Substitutions in a nanobody directed at a DUF2173 family protein

The surface covered by the nanobody combines a loop, the strand that follows it and part of a helix in a DUF2173 family protein from Pseudomonadota. It presents nonpolar side chains, exposed backbone and several charges. All structures and effects described here are computational predictions, evaluated at the binding interface rather than measured.

Target sequence: MSLKKILVLDGVMTVCRFRDDGVVMEAEGQLSPELMTRLAKFAQWYRRMVSGNTDLLSLFSQMRGWSPSQGWIVRGAETTVCSVGNTVCLVENADASLNQIMQALAEAAHE

Starting nanobody: EVQLVESGGGLVQAGGSLRLSCVASGIDFDDDGLAWYRQPPGNERDWVATIADDDPNYADSVKGRFTVSRDNAKNTLYLQMNSLEPEDTATYYCWDQDYLIWGQGTLVTVSS

Predicted starting complex, target first:
């Protein structure tokens, strides 16, 4: 799935695909390349942290389906960072449909 | 002092080819993630291509026409640009993702 299809969703400011080592391999949007690189490295680190804690979520909830993690969302006051797999985007909260965005990220991760 | 220096830009007719080079000094590229960006006149910088190790990736607008490669022995990143179109007119910049540094840029002008 092209990252341009994610970029056109309401609220999405930038989207990038990164390697497991945090190198940006594909990028769309107007965020500076420096900030895209920082976003990708944050996403790489955060994915590892989330993945390392899925057993705790399973134990707490007594539910399966947390391992492996299907993605994550960090919601700030004005912007949100969303990721599935090795695709991450930065989203402006006011206009966003997070369900649509997470579905699109999941399709990109499947590809 | 760390520098990336692009060269190889110029004026070329549509359908032509150019090869851009980016030479690093003060650092070694090693296994750094390297990219080319371009800034069309009056616009922001757009991603063109990335190479990590031997794994290149390209923007849809340049796939099949541009080839990114690296020669670590010469500490140089390359961009081979074929079948150039007027829409490829831009200043092309080398980007090292590990050191977060840019080159000065090299201008490519494609006339119709």
């Amino acid at each position: 799935m092209s990252l341009k299809k994610i970029l056109v969703l309401d609220g999405v400011m930038t989207v990038c695909r990164f390697r497991d080592d945090g190198v940006v391999m594909e990028a769309e949007g107007q965020l500076s390349p420096e900030l895209m690189t920082r976003l990708a490295k944050f996403a790489q680190w955060y994915r590892r942290m989330v993945s390392g804690n899925t057993d705790l979520l399973s134990l707490f909830s007594q539910m399966r389906g947390w391992s492996p993690s299907q993605g994550w969302i960090v919601r700030g006051a004005e912007t949100t960072v969303c990721s599935v797999g090795n695709t991450v985007c930065l989203v402006e909260n006011a206009d966003a449909s997070l369900n649509q965005i997470m579905q699109a990220l999941a399709e990109a991760a499947h590809e | 002092e760390v520098q990336l220096v692009e060269s190889g830009g110029g004026l070329v007719q549509a359908g032509g080819s150019l090869r851009l080079s980016c030479v690093a000094s003060g650092i070694d590229f090693d296994d750094d993630g390297l990219a080319w960006y371009r800034q069309p006149p009056g616009n922001e910088r757009d991603w063109v291509a990335t190479i990590a190790d031997d794994d290149p990736n390209y923007a849809d607008s340049v796939k099949g026409r541009f080839t990114v490669s690296r020669d670590n022995a010469k500490n140089t990143l390359y961009l081979q640009m074929n079948s150039l179109e007027p829409e490829d007119t831009a200043t092309y910049y080398c980007w090292d993702q590990d050191y977060l540094i840019w080159g000065q840029g090299t201008l490519v002008t494609v006339s119709s």

Numbering runs sequentially along each chain and follows no antibody convention. In the starting model, the nanobody's CDR2 loop meets target Arg19, Val23 and Met25, with its Asp53 forming a salt bridge to the arginine. CDR3 spans target Val23 and Val24 and the helical Pro33, Glu34 and Thr37. From the framework, Tyr37 and Trp102 rest on target Pro33, and Trp47 on target Met25 and Glu26. Every substitution is in the nanobody, and each candidate is compared with the parent sequence, the best design up to that point.

The first candidate is Gly33Ala, in CDR1, where the glycine only grazes target Val23. Computed binding is essentially unchanged, and the glycine stays. The new methyl group packs against Val23, but nanobody Ala52 loses contact with target Arg19, so small gains and losses may cancel.

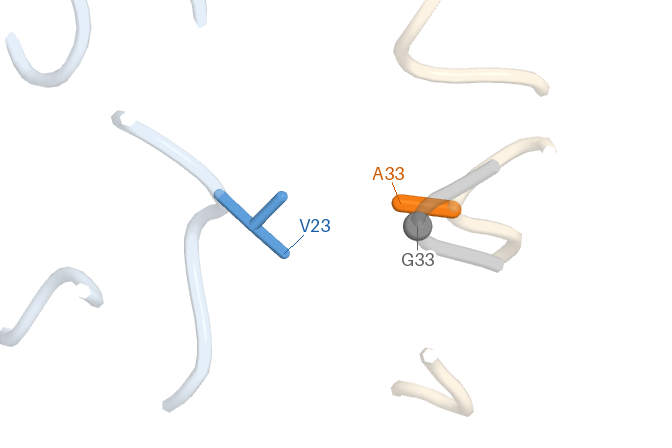
Gly33Ala beside target Val23, with the old side chain gray, the new one orange and target residues blue. These views use one predicted model apiece and draw its polar contacts as dashes; a bond that most other predictions lack is treated as absent in the text.

Gly33Trp places the largest side chain at the same site by target Val23. Computed binding goes down sharply, and no reliable complex emerges. A space that accepts a methyl group probably cannot hold an indole ring.

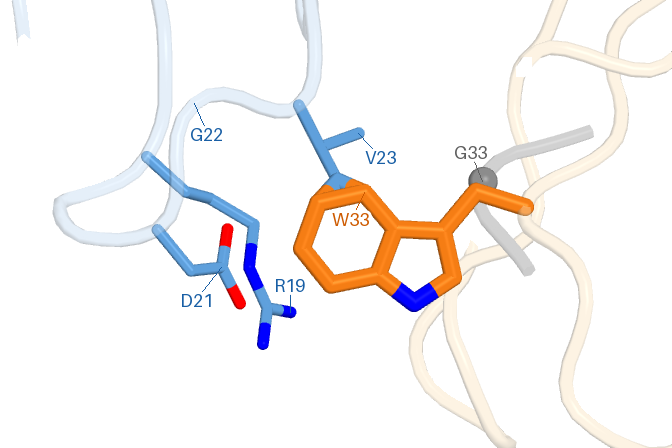
Gly33Trp with target Arg19, Asp21, Gly22 and Val23.

Leu100Met changes a CDR3 residue that lies against target Thr37. Computed binding goes up, and this candidate becomes the parent sequence. The methionine reaches both Thr37 and Arg38 of the target, while nanobody Trp95 gains a hydrogen bond to Thr37. A flexible, unbranched side chain may follow the helix surface more closely than leucine does.

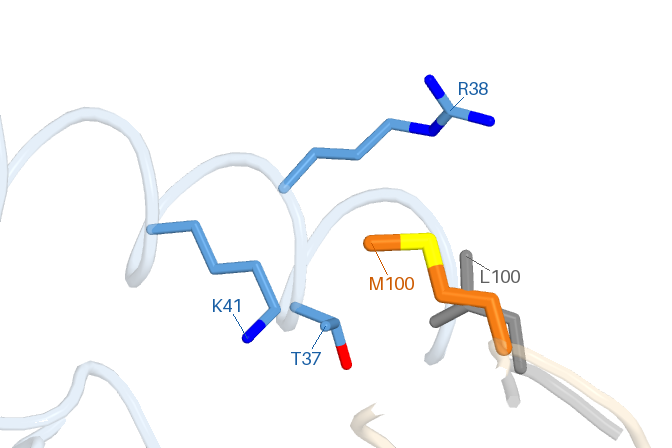
Leu100Met with target Thr37, Arg38 and Lys41.

Gly33Asp + Thr50Val alters the glycine near target Val23 and a CDR2 threonine that touches target Met25 and hydrogen bonds to the Val24 backbone. The result is a steep drop in computed binding, with no dependable placement of the nanobody. Valine lacks the threonine hydroxyl, and aspartate brings a charge next to a nonpolar residue; either could be responsible.

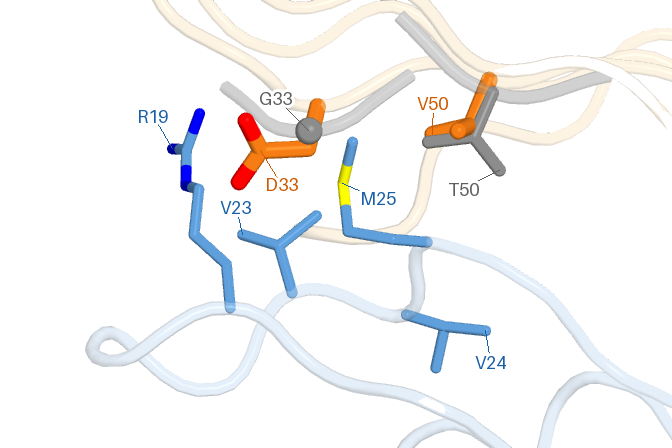
Gly33Asp + Thr50Val with target Arg19, Val23, Val24 and Met25.

Gln97Leu replaces a CDR3 residue that contacts target Val23 and Val24 and hydrogen bonds to the backbone of the latter. Computed binding goes far down, and the model settles on no convincing arrangement. Although leucine might seem suited to two valines, it cannot supply the hydrogen bond, which probably helps to anchor the loop.

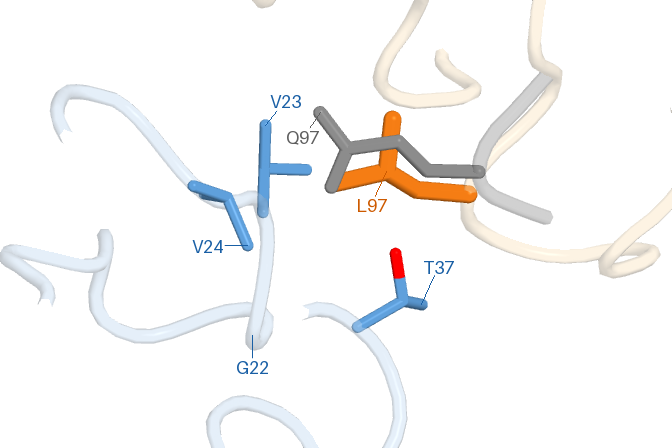
Gln97Leu with target Gly22, Val23, Val24 and Thr37.

In Gly33Ser + Ala52Thr, the residues replaced lie near target Val23 and against target Arg19, respectively. Here computed binding falls heavily, leaving the binding mode uncertain. Both substitutions add bulk beside the target loop, and this candidate alone cannot separate their effects.

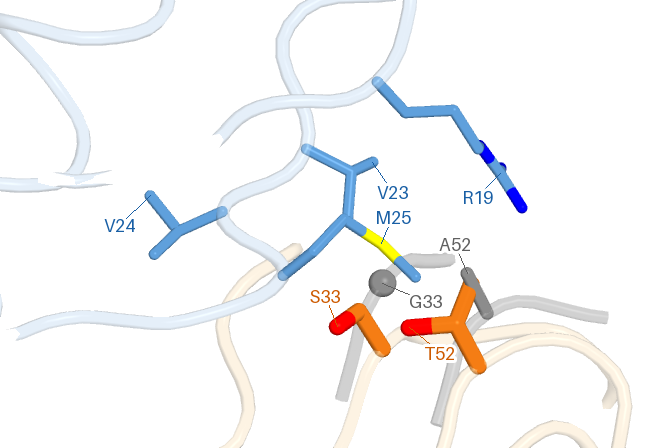
Gly33Ser + Ala52Thr with target Arg19, Val23, Val24 and Met25.

Asn57Ala removes a CDR2 side chain that hydrogen bonds to the backbone of target Met25. Computed binding goes up, so the alanine joins Met100 in the parent sequence. Ala57 packs against Met25, nanobody Thr50 shifts its hydrogen bond from the Val24 backbone to that of Met25, and framework Asp60 gains one to target Ser2. The smaller residue may let CDR2 settle better along the strand, even though nanobody Trp95 and Trp102 each give up a contact with the helix.

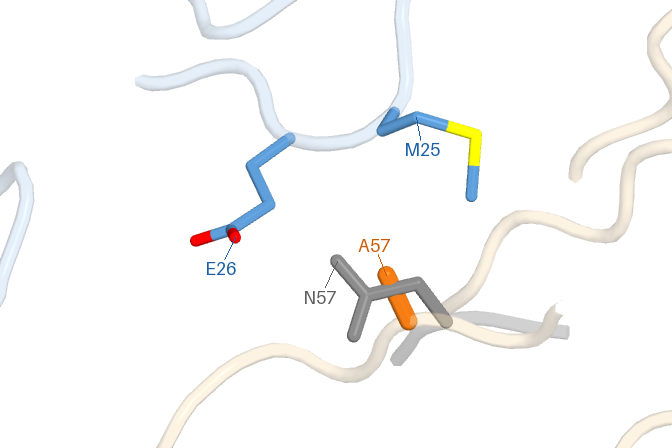
Asn57Ala with target Met25 and Glu26.

Ala52Pro changes the CDR2 alanine resting on target Arg19. Computed binding goes down by a wide margin. The proline touches Val23 and Met25 as well as Arg19, so the contacts do not explain the loss; its ring may strain the nanobody backbone.

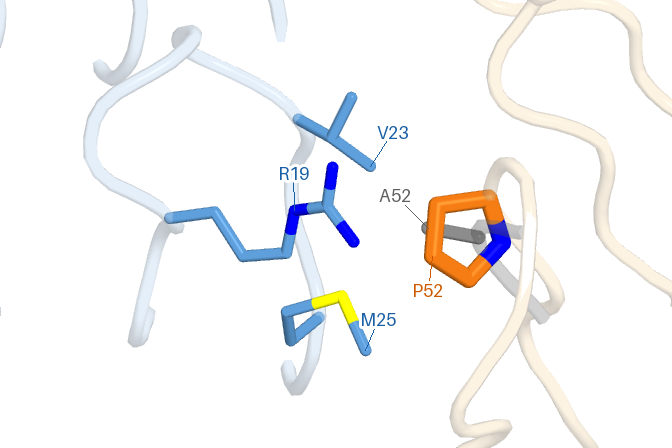
Ala52Pro with target Arg19, Val23 and Met25.

Asp55Gly removes a CDR2 side chain that only brushes target Arg19 and Met25. Computed binding holds level, and the aspartate is retained. The glycine remains at the fringe of Met25, while neighboring nanobody Asp54 forms a salt bridge with Arg19, perhaps compensating for the missing charge.

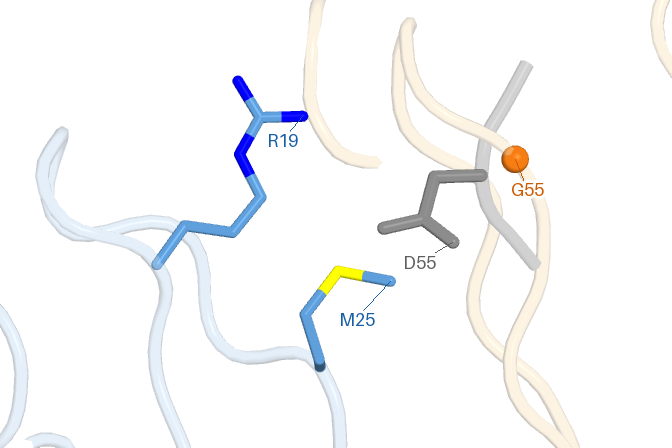
Asp55Gly with target Arg19 and Met25.

Gly33Ser is next made by itself, at the glycine bordering target Val23. There is no appreciable change in computed binding, and the substitution is not kept. Like alanine, serine packs on Val23 while nanobody Ala52 loses Arg19. This tolerance points to Ala52Thr as the likelier problem in the earlier pair, although the parent sequence has since changed.

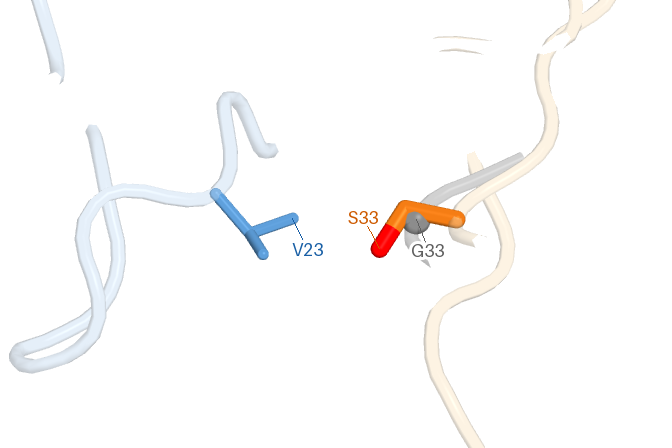
Gly33Ser with target Val23.

Thr50Ser + Gln97His alters two residues that pack on the target and hydrogen bond to its backbone, at Met25 and Val24 respectively. Computed binding drops greatly, and no trustworthy complex is predicted. Serine keeps the hydroxyl but loses a methyl group, and histidine may not reproduce the reach of glutamine. Their separate contributions are unknown.

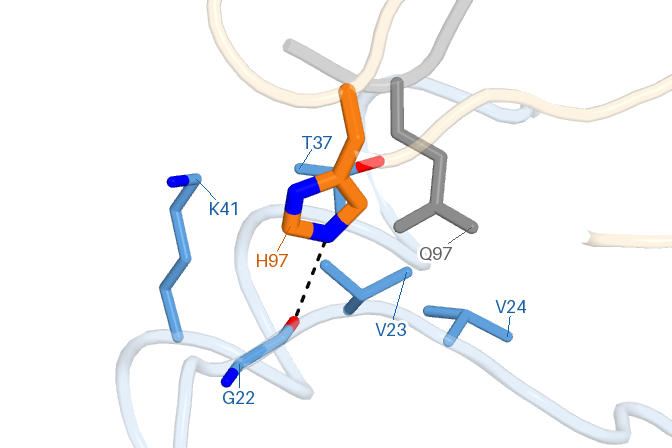
Gln97His with target Gly22, Val23, Val24, Thr37 and Lys41.

Thr50Ile + Asp55Val replaces the threonine bonded to the target Met25 backbone and the aspartate at the edge of target Arg19 and Met25. The pair sends computed binding far down. Ile50 only skims Val24 and Met25, Val55 makes no lasting contact, and nanobody Trp47 loses its packing on Met25, Glu26 and Ala27. New polar contacts appear elsewhere, but nanobody Asp31 also approaches the like charge of target Asp21. The nanobody appears to shift off the strand, possibly for want of the Thr50 hydroxyl.

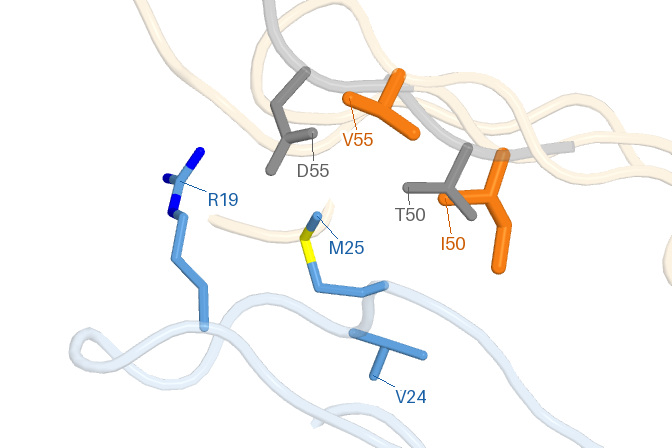
Thr50Ile + Asp55Val with target Arg19, Val24 and Met25.

Gly33Lys + Trp95Leu changes the glycine by target Val23 and the CDR3 tryptophan covering target Pro33 and Glu34. Computed binding goes down severely, and the nanobody's position is unresolved. Crowding by lysine, loss of the broad aromatic surface, or both could account for this.

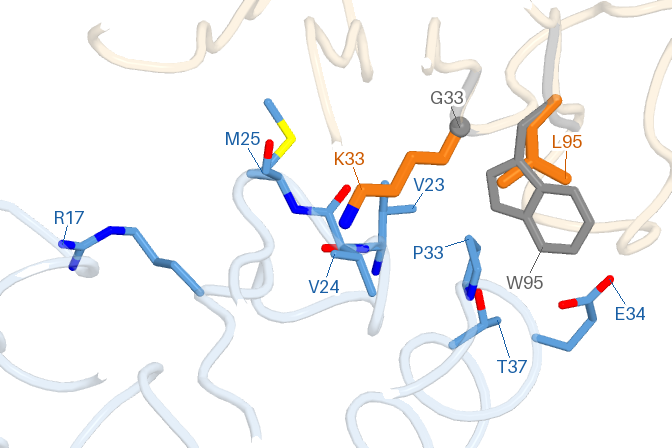
Gly33Lys + Trp95Leu laid onto the pose of the parent sequence, with target Arg17, Val23, Val24, Met25, Pro33, Glu34 and Thr37.

Trp95His substitutes only the tryptophan lying on target Pro33 and Glu34. Computed binding goes down, though less drastically. Histidine scarcely reaches either residue, suggesting that this part of the helix needs a ring with the breadth of indole.

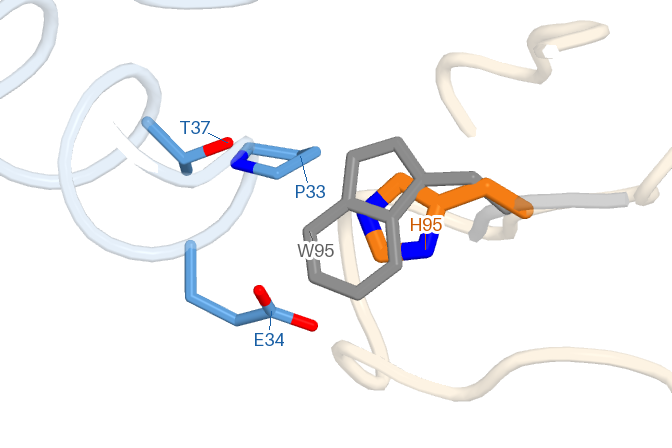
Trp95His with target Pro33, Glu34 and Thr37.

Ala57Ser adds a hydroxyl to the residue packed against target Met25. Computed binding stays about where it was, and alanine remains. Serine preserves the packing and hydrogen bonds to the Met25 backbone, as asparagine once did. Small size therefore seems to matter more here than the presence or absence of that bond.

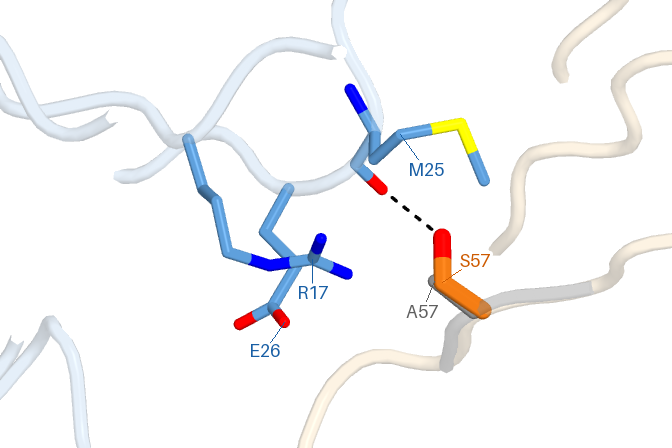
Ala57Ser with target Arg17, Met25 and Glu26.

Asp55Pro returns to the aspartate in marginal contact with target Arg19 and Met25. A large fall in computed binding follows. Proline just grazes Met25, and nanobody Ala52 loses its contact with Arg19. Since glycine is tolerated here, a restricted loop backbone is a likelier cause than the lost charge.

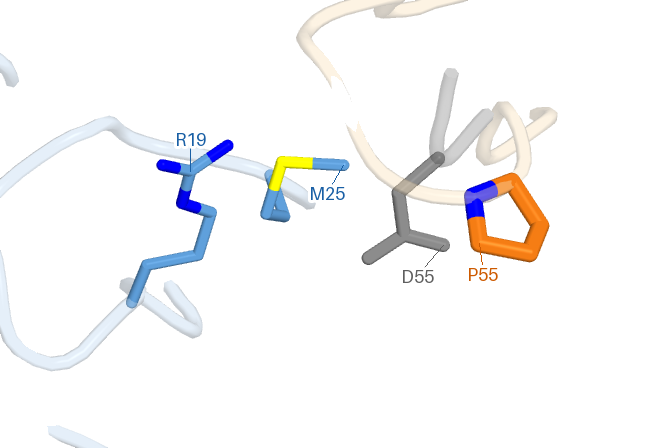
Asp55Pro with target Arg19 and Met25.

Gly33Ala + Pro56Thr combines changes at the glycine near target Val23 and a CDR2 proline in faint contact with target Met25. Computed binding goes up, and both are carried forward. Ala33 packs on Val23, while Thr56 remains peripheral. Nanobody Asp55 gains a salt bridge to target Arg19 and nanobody Ala57 reaches target Glu26, although Ala52 no longer packs on Arg19. Removing the proline may free CDR2 to adjust, but Pro56Thr is never tested alone and Gly33Ala was neutral in a different parent sequence, so the gain belongs to the pair.

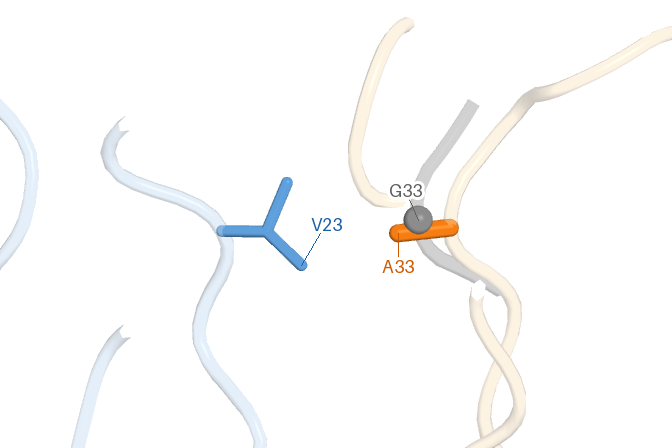
Gly33Ala with target Val23.

This last candidate is the best overall, carrying Gly33Ala + Pro56Thr + Asn57Ala + Leu100Met. Its computed binding is far above that of the starting nanobody, although the interface is predicted with only moderate confidence.

Final nanobody: EVQLVESGGGLVQAGGSLRLSCVASGIDFDDDALAWYRQPPGNERDWVATIADDDTAYADSVKGRFTVSRDNAKNTLYLQMNSLEPEDTATYYCWDQDYMIWGQGTLVTVSS

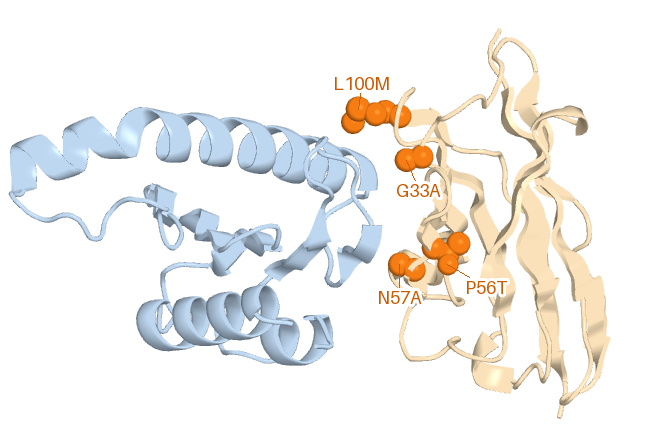
The final complex, with the target pale blue, the nanobody pale orange and side chains that differ from the start shown as orange spheres.

The predictions favor a binder that hydrogen bonds to the target backbone at Val24 and Met25 while covering the adjacent helix. Nanobody Gln97 and Thr50 supply those bonds, and every candidate replacing either fares much worse, although only Gln97Leu isolates the effect. At the helix, the models prefer a large aromatic at nanobody position 95 over target Pro33 and Glu34, and flexible methionine at 100 against target Thr37. Nanobody Tyr37, Trp47 and Trp102 add aromatic packing, and Asp53 and Asp55 pair with target Arg19, though of these five only position 55 is varied, and its charge appears dispensable. Small side chains suit nanobody positions 33, 52 and 57, and threonine at 56 is favored in combination with Ala33. The predictions argue against bulk at 33, proline at 52 or 55, a smaller ring at 95, and nonpolar replacements for the polar side chains at 50 and 97.